User: My target is an Hpt domain-containing protein from Hoeflea: MASYTPNASASQELPQAALDRIAELRRLFIERSDANLLQIRKLLELREVSGGSREKDGELIKLAHSLAGASALFGFPAQGEAAFNAETLLRSPGYSEAEFARVFRDLIGRLSALN

The starting nanobody is: DVQLVESGGGLVQAGGSLRVSCAASGRTFSKYDMGWFRQAPGKEREFVAAISRIYYLTYYADSVKGRFTISRDSAKNTVYLQMNSLKPEDTAVYYCAAVFGGLLLLGLKSYEVDYWGQGTQVTVSS

This is the structural model for those sequences.
């Protein structure tokens, strides 16, 4: 398990073929993140017009979980952190709408920066 | 009973940048989706950009995507339009718009606007 190396040392030790595969997976992640971003934006607009209905929280949790699980592996730690924070918030009892707005504005901003 | 005042318009060369602002007074700013429209002489007023009231979701006309950025500052009751890579066809009077609720995903139409500003002239010279 690569739980170890300093960033510079780790990248110098990897063979070029592994670096090429990581770059391909990063490109695939970016392509799929556009669809996830569009869906998150749609769910947030529906939440705005419903006065903050939490009916779609399950869908938001699934999207955030998927983004968090993939982001760190493919070298998007900021997006991964934002997605993890969003999932964690939605799973906590009694989260506030102010916290929700702050967390999801951050997530949207970081995902939009990939494009 | 929201009053909207635009500022920051002017003359700029093609390829240049300009930032217009819209200050809102009166009722609570946070209740409104905010937008920008523009109108060139002899043309219909057309949608430029919008930003939602709670999550700040942004929407743009295809003609300005990638060049213009809308933002809002609730502490200052102000909405901004940063216009980069300006072209002569961007020449217009730019109007701030406030909308009480709605689905911005379907595109903001002028007949849906509840309050308009007086407009600010933006002129892009070649």
């Amino acid at each position: 398990m690569a739980s170890y190396t300093p960033n510079a040392s780790a990248s110098q030790e990897l063979p070029q073929a592994a670096l090429d595969r990581i770059a391909e997976l990063r490109r695939l992640f970016i392509e799929r993140s556009d669809a996830n971003l569009l869906q998150i934006r749609k769910l947030l607009e529906l939440r705005e017009v419903s006065g903050g209905s939490r009916e779609k929280d399950g869908e938001l949790i699934k999207l955030a979980h998927s983004l968090a699980g993939a982001s760190a592996l493919f070298g998007f730690p900021a997006q991964g952190e934002a997605a993890f924070n969003a999932e964690t918030l939605l799973r906590s009892p009694g989260y506030s709408e102010a916290e929700f707005a702050r967390v999801f504005r951050d997530l949207i901003g970081r995902l939009s920066a990939l494009n | 009973d929201v009053q909207l005042v635009e500022s920051g318009g002017g003359l700029v060369q093609a390829g240049g940048s300009l930032r217009v602002s819209c200050a809102a007074s009166g009722r609570t700013f946070s209740k409104y989706d905010m937008g920008w429209f523009r109108q060139a002489p002899g043309k219909e007023r057309e949608f430029v950009a919008a930003i939602s009231r709670i999550y700040y979701l942004t929407y743009y006309a295809d003609s300005v995507k990638g060049r213009f950025t809308i933002s809002r500052d609730s502490a200052k009751n102000t909405v901004y339009l940063q216009m980069n890579s300006l072209k002569p066809e961007d020449t217009a009077v730019y109007y701030c718009a406030a909308v009480f609720g709605g689905l911005l995903l379907l595109g903001l139409k002028s007949y849906e606007v509840d309050y308009w500003g007086q407009g600010t002239q933006v002129t892009v010279s070649s």

How does it sit?

Expert: Mainly through CDR2, against a helical patch. With each chain numbered sequentially, binder Ser52 through Tyr55 gather around target Glu48, while CDR3 reaches target Glu45. All structures here are modeled, so every binding effect is a prediction, not a measurement.

User: Binder Ser52 hydrogen-bonds to target Glu48, Ile54 rests against it, and Leu57 lies along target Arg41, Leu44 and Glu45. Should S52M/I54L/L57V go into affinity maturation?

Expert: No; it is predicted to undermine binding severely. No reliable pose emerges. Losing the serine hydroxyl may matter, but the substitutions cannot be separated.

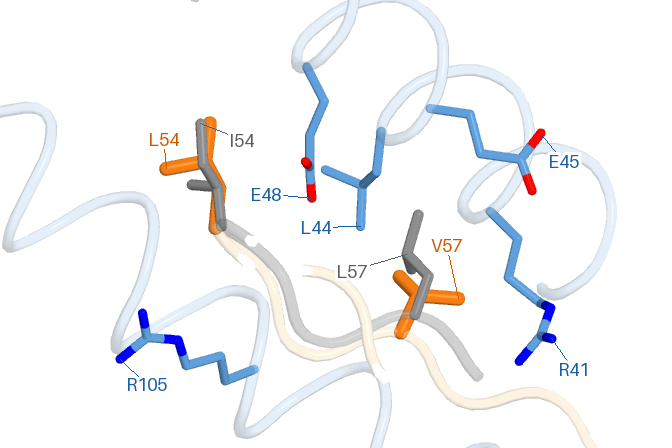
I54L and L57V with target Arg41, Leu44, Glu45, Glu48 and Arg105; old side chains are gray, new ones orange and target residues blue. Each close-up shows one of several predicted models, with close polar atoms joined by dashes; the text goes by what most predictions agree on, which may be fewer bonds.

User: Binder Tyr56 leans on target Arg105, and Ser110 has no lasting contact. Does Y56W/S110D raise, lower or preserve binding?

Expert: It raises predicted binding, giving the best design so far. Trp56 still meets target Arg105, perhaps offering its flat guanidinium a broader surface. Asp110 makes no stable contact, though it may contribute. Binder Tyr59 and Leu104 gain packing against target Glu45, which loses Leu103's packing and Leu104's backbone hydrogen bond. Both substitutions carry forward.

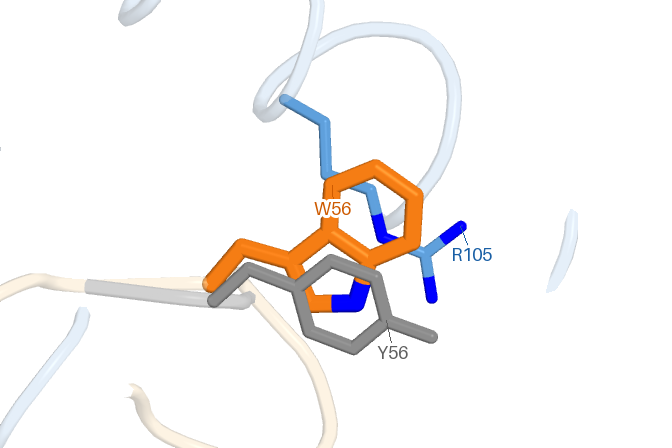
Y56W beside target Arg105.

User: Binder Leu57 and Tyr59 both touch target Glu45, the tyrosine also hydrogen-bonding to it. Is L57I/Y59F a poorer binder than the best design so far?

Expert: Yes, it is expected to be much poorer, and its placement is uncertain. Phenylalanine lacks the bonding hydroxyl, and isoleucine's branching may fit the helix badly.

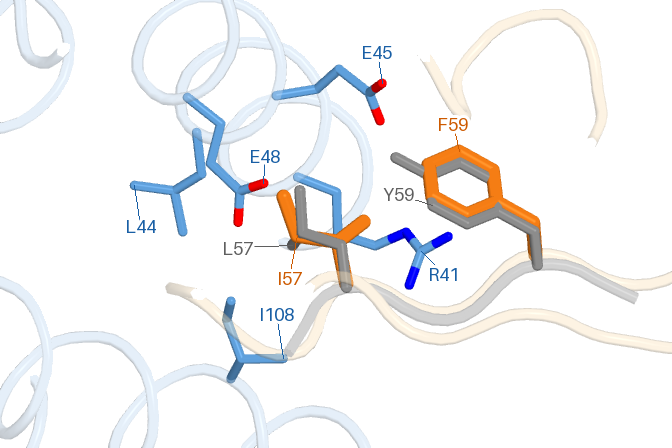
L57I/Y59F with target Arg41, Leu44 and Glu45.

User: Binder Ile54 bonds through its backbone to target Glu48 and Arg105. Tyr55 nestles among target Leu44, Arg47, Glu48, Phe100 and Ala101, hydrogen-bonding to Arg47. Should I54R/Y55F advance?

Expert: No; modeled binding falls sharply, with no convincing pose. Removing the hydroxyl that bonds to target Arg47 is one possible cause.

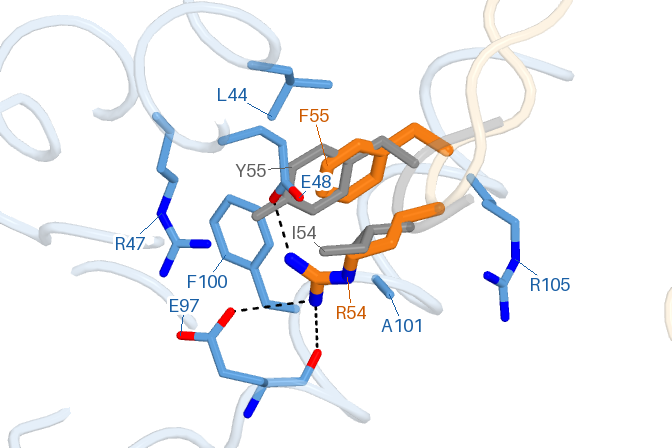
I54R/Y55F with target Arg47, Glu48, Glu97 and Phe100.

User: I54L/Y55F/W56E changes those same positions, plus the tryptophan against target Arg105. Which way does binding move?

Expert: Far down, in the prediction, and the candidate has no dependable placement. Glutamate could pair with arginine, but apparently cannot offset the combined changes, which remove both an indole and a hydroxyl.

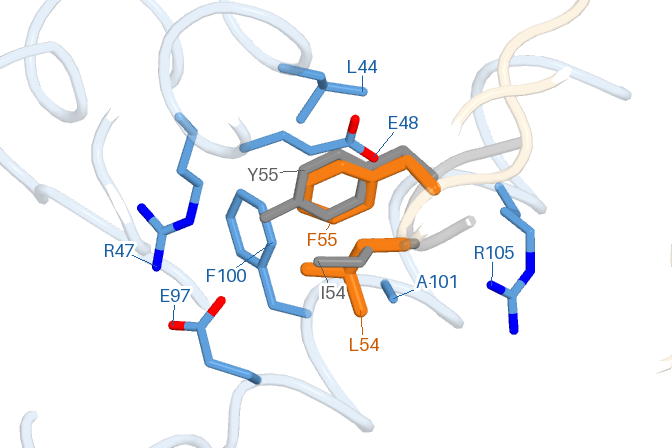
I54L and Y55F with target Leu44, Arg47, Glu48 and Phe100.

User: Y55D/W56Y/T58N replaces both those aromatics and binder Thr58, whose backbone bonds to target Arg41. Is this candidate weaker?

Expert: Yes, computed binding is far weaker, with no trustworthy pose. Aspartate probably leaves the tyrosine's space unfilled while bringing negative charge near target Glu48.

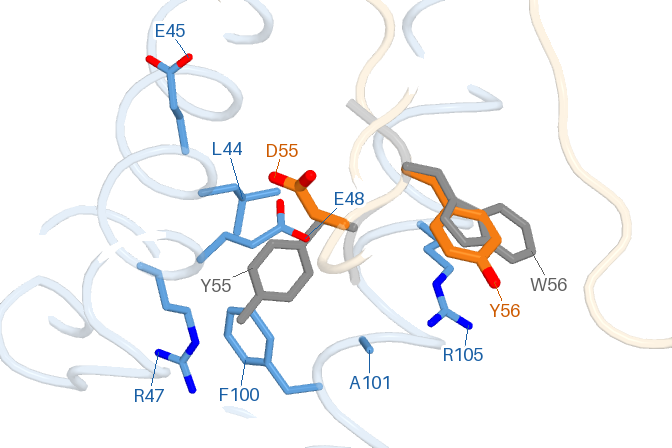
Y55D and W56Y laid onto the earlier design's pose, with target Arg47, Glu48, Phe100 and Arg105.

User: Binder Arg53 and Thr58 make backbone hydrogen bonds to target Glu48 and Arg41 respectively, and Leu104 touches target Glu45. Does R53H/T58Y/L104R belong in maturation?

Expert: No; it is predicted to damage binding badly. A bulky tyrosine might disturb the backbone bond, but without a credible pose that is speculation.

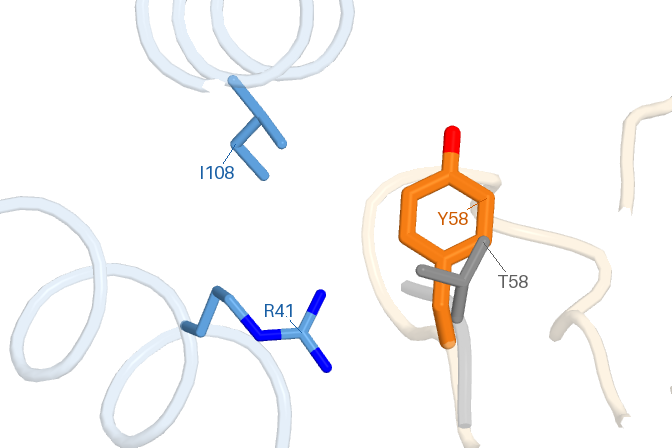
T58Y laid onto the earlier design's pose, with target Arg41 and Ile108.

User: R53M/L103I changes that arginine and a leucine that grazes target Val49. Does binding rise, fall or hold?

Expert: It is expected to fall steeply, and the pose is unresolved. Losing positive charge near target Glu48 is conceivable as a factor, but the old contacts do not explain the drop.

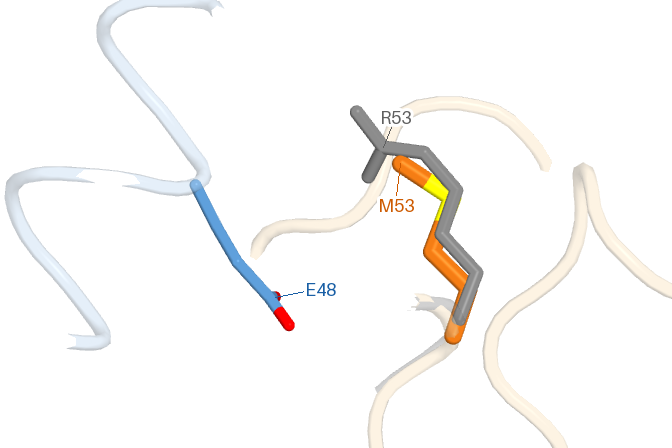
R53M beside target Glu48.

User: Binder Ile54 rests on target Glu48, Leu103 brushes target Val49, and Tyr111 has no regular partner. Is I54R/L103R/Y111F poorer than the best design so far?

Expert: No, it is a better predicted binder, and all three substitutions carry forward. Arg54 keeps the backbone bonds, hydrogen-bonds to target Gly51's backbone and forms a salt bridge with target Glu97. Binder Tyr55 also bonds to Glu97, while Arg53 trades its backbone bond to target Glu48 for a salt bridge.

Arg103 and Phe111 lack stable contacts, so Arg54's reach and charge are the likeliest explanation. That also casts suspicion on Y55F in the earlier I54R/Y55F candidate.

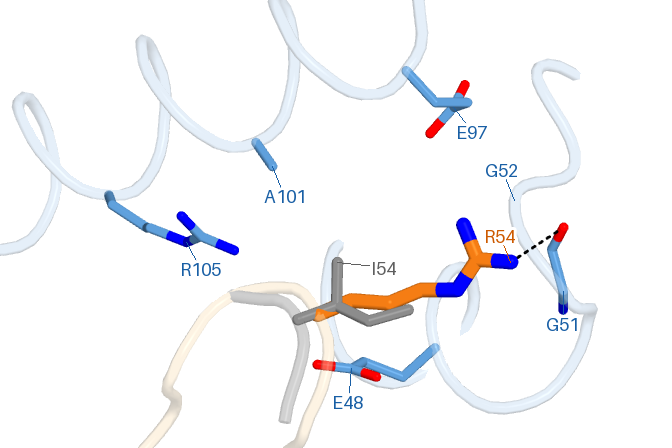
I54R with target Glu48, Gly51, Glu97 and Arg105.

User: Binder Val99 and Leu108, in CDR3, make no consistent target contact. Should V99L/L108P advance?

Expert: No; it is predicted to weaken binding. Neither new residue engages the target, but Arg54 loses its bond to target Gly51. An altered CDR3 shape may shift the interface indirectly.

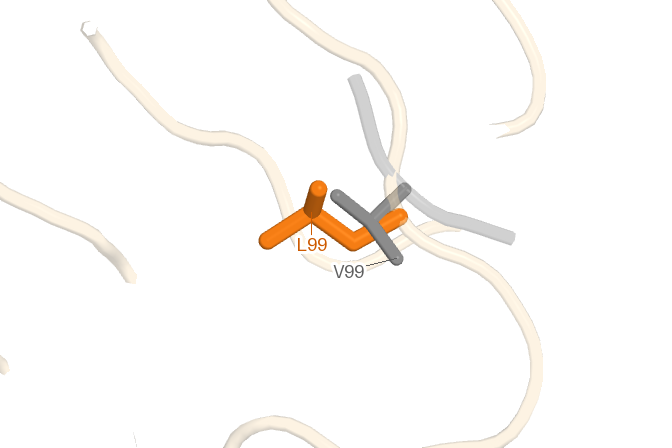
V99L, with no target residue close enough to draw.

User: Binder Tyr55 now bonds to target Arg47 and Glu97, and Thr58's backbone still holds target Arg41. What does Y55M/T58D do to binding?

Expert: It greatly lowers modeled binding, leaving no clear pose. Methionine supplies neither ring nor hydroxyl, which plausibly matters, though aspartate may share the blame.

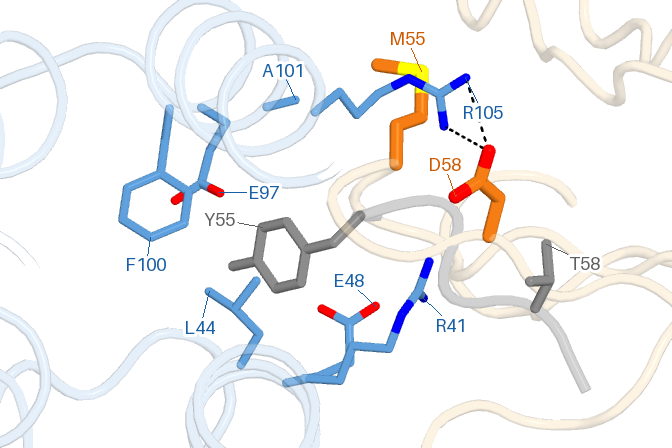
Y55M/T58D with target Arg41, Leu44, Glu97 and Phe100.

User: Y55F/W56L alters that tyrosine and the tryptophan covering target Arg105. Is it a poorer binder?

Expert: Yes, far poorer by prediction, with no settled placement. Hydrophobicity alone seems an inadequate replacement for the hydroxyl and the broad indole.

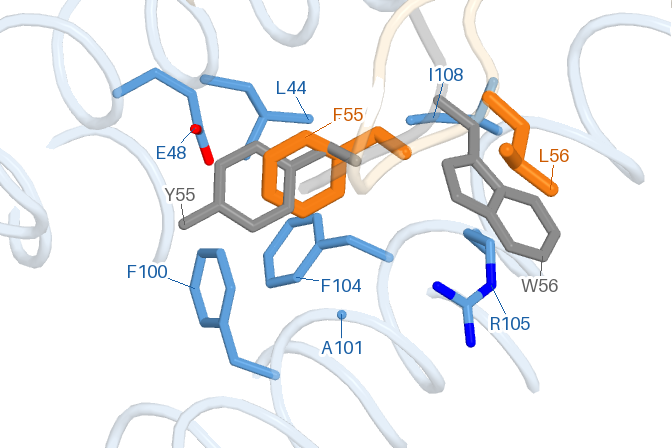
Y55F/W56L with target Leu44, Phe100, Ala101 and Arg105.

User: Binder Asp33 sits near the similarly charged target Glu48, with which Arg53 forms a salt bridge. Should D33N/R53P go into maturation?

Expert: Yes; it is predicted to boost binding and becomes the best design so far. Asn33 has no steady partner, Pro53 presses against target Glu48, and Leu104 gains contact with target Val49. Neutralizing Asp33 may relieve repulsion and make the arginine dispensable, while proline may stiffen the loop. Neither effect is isolated.

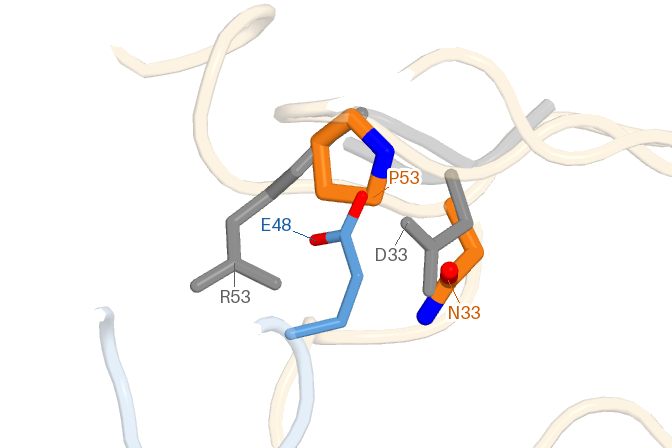
D33N/R53P around target Glu48.

User: Binder Ser52 bonds to target Glu48, Thr58's backbone bonds to target Arg41, and Arg103 now skims target Val49. Does S52K/T58S/R103K raise, lower or preserve binding?

Expert: It lowers computed binding drastically, and no firm pose remains. Despite its complementary charge, lysine may be too long for the serine's place.

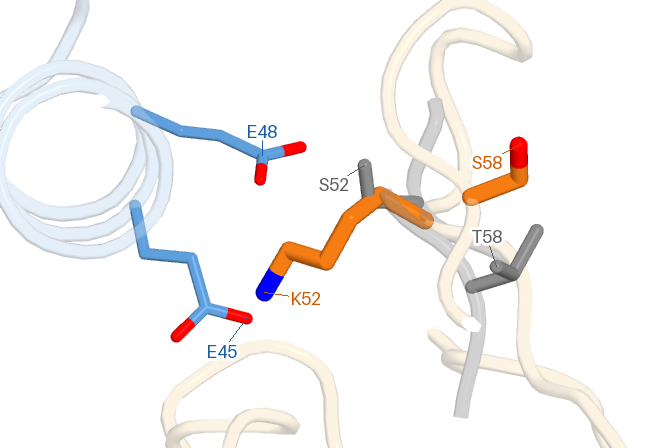
S52K and T58S with target Glu45 and Glu48.

User: Binder Ser52 and Pro53 both lie against target Glu48. Is S52R/P53S weaker than the best design so far?

Expert: Yes, it is predicted to be much weaker. Arg52 gains a salt bridge to target Glu45 but lacks the hydrogen bond to Glu48. Binder Leu57 picks up target Arg41, while Leu104 leaves target Val49. The new contacts apparently cannot repay those losses, and replacing proline may loosen the loop.

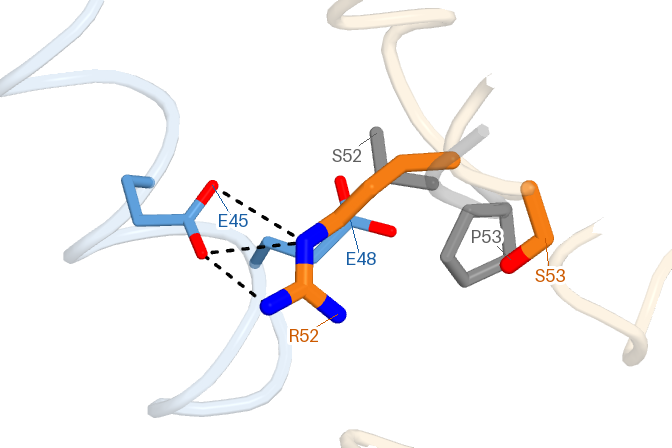
S52R/P53S with target Glu45 and Glu48.

User: Which design is best overall?

Expert: The one carrying D33N/R53P/I54R/Y56W/L103R/S110D/Y111F, predicted to bind far better than the start, with moderate confidence in its interface: DVQLVESGGGLVQAGGSLRVSCAASGRTFSKYNMGWFRQAPGKEREFVAAISPRYWLTYYADSVKGRFTISRDSAKNTVYLQMNSLKPEDTAVYYCAAVFGGRLLLGLKDFEVDYWGQGTQVTVSS

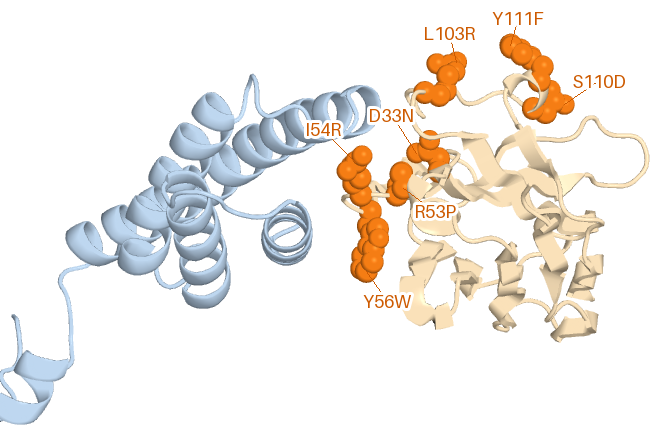
The whole final complex, target pale blue and binder pale orange, with side chains that differ from the start as orange spheres.

User: What does this target want from a binder?

Expert: The predictions favor a CDR2 wrapped around target Glu48, with a small hydroxyl-bearing Ser52 and compact Pro53, accompanied by neutral Asn33 in CDR1. Long Arg54 reaches target Gly51, although its Glu97 salt bridge is absent from the final model.

They also favor Tyr55's ring and hydroxyl, broad Trp56 against target Arg105, aliphatic Leu57 on target Leu44, Thr58's backbone bond to target Arg41, and Tyr59's hydroxyl at target Glu45.

Since the substitutions come in groups, individual preferences remain inferences. The predictions argue against long side chains at binder position 52, acidic residues near target Glu48, nonaromatic residues at binder position 56 and, most consistently, replacing Tyr55.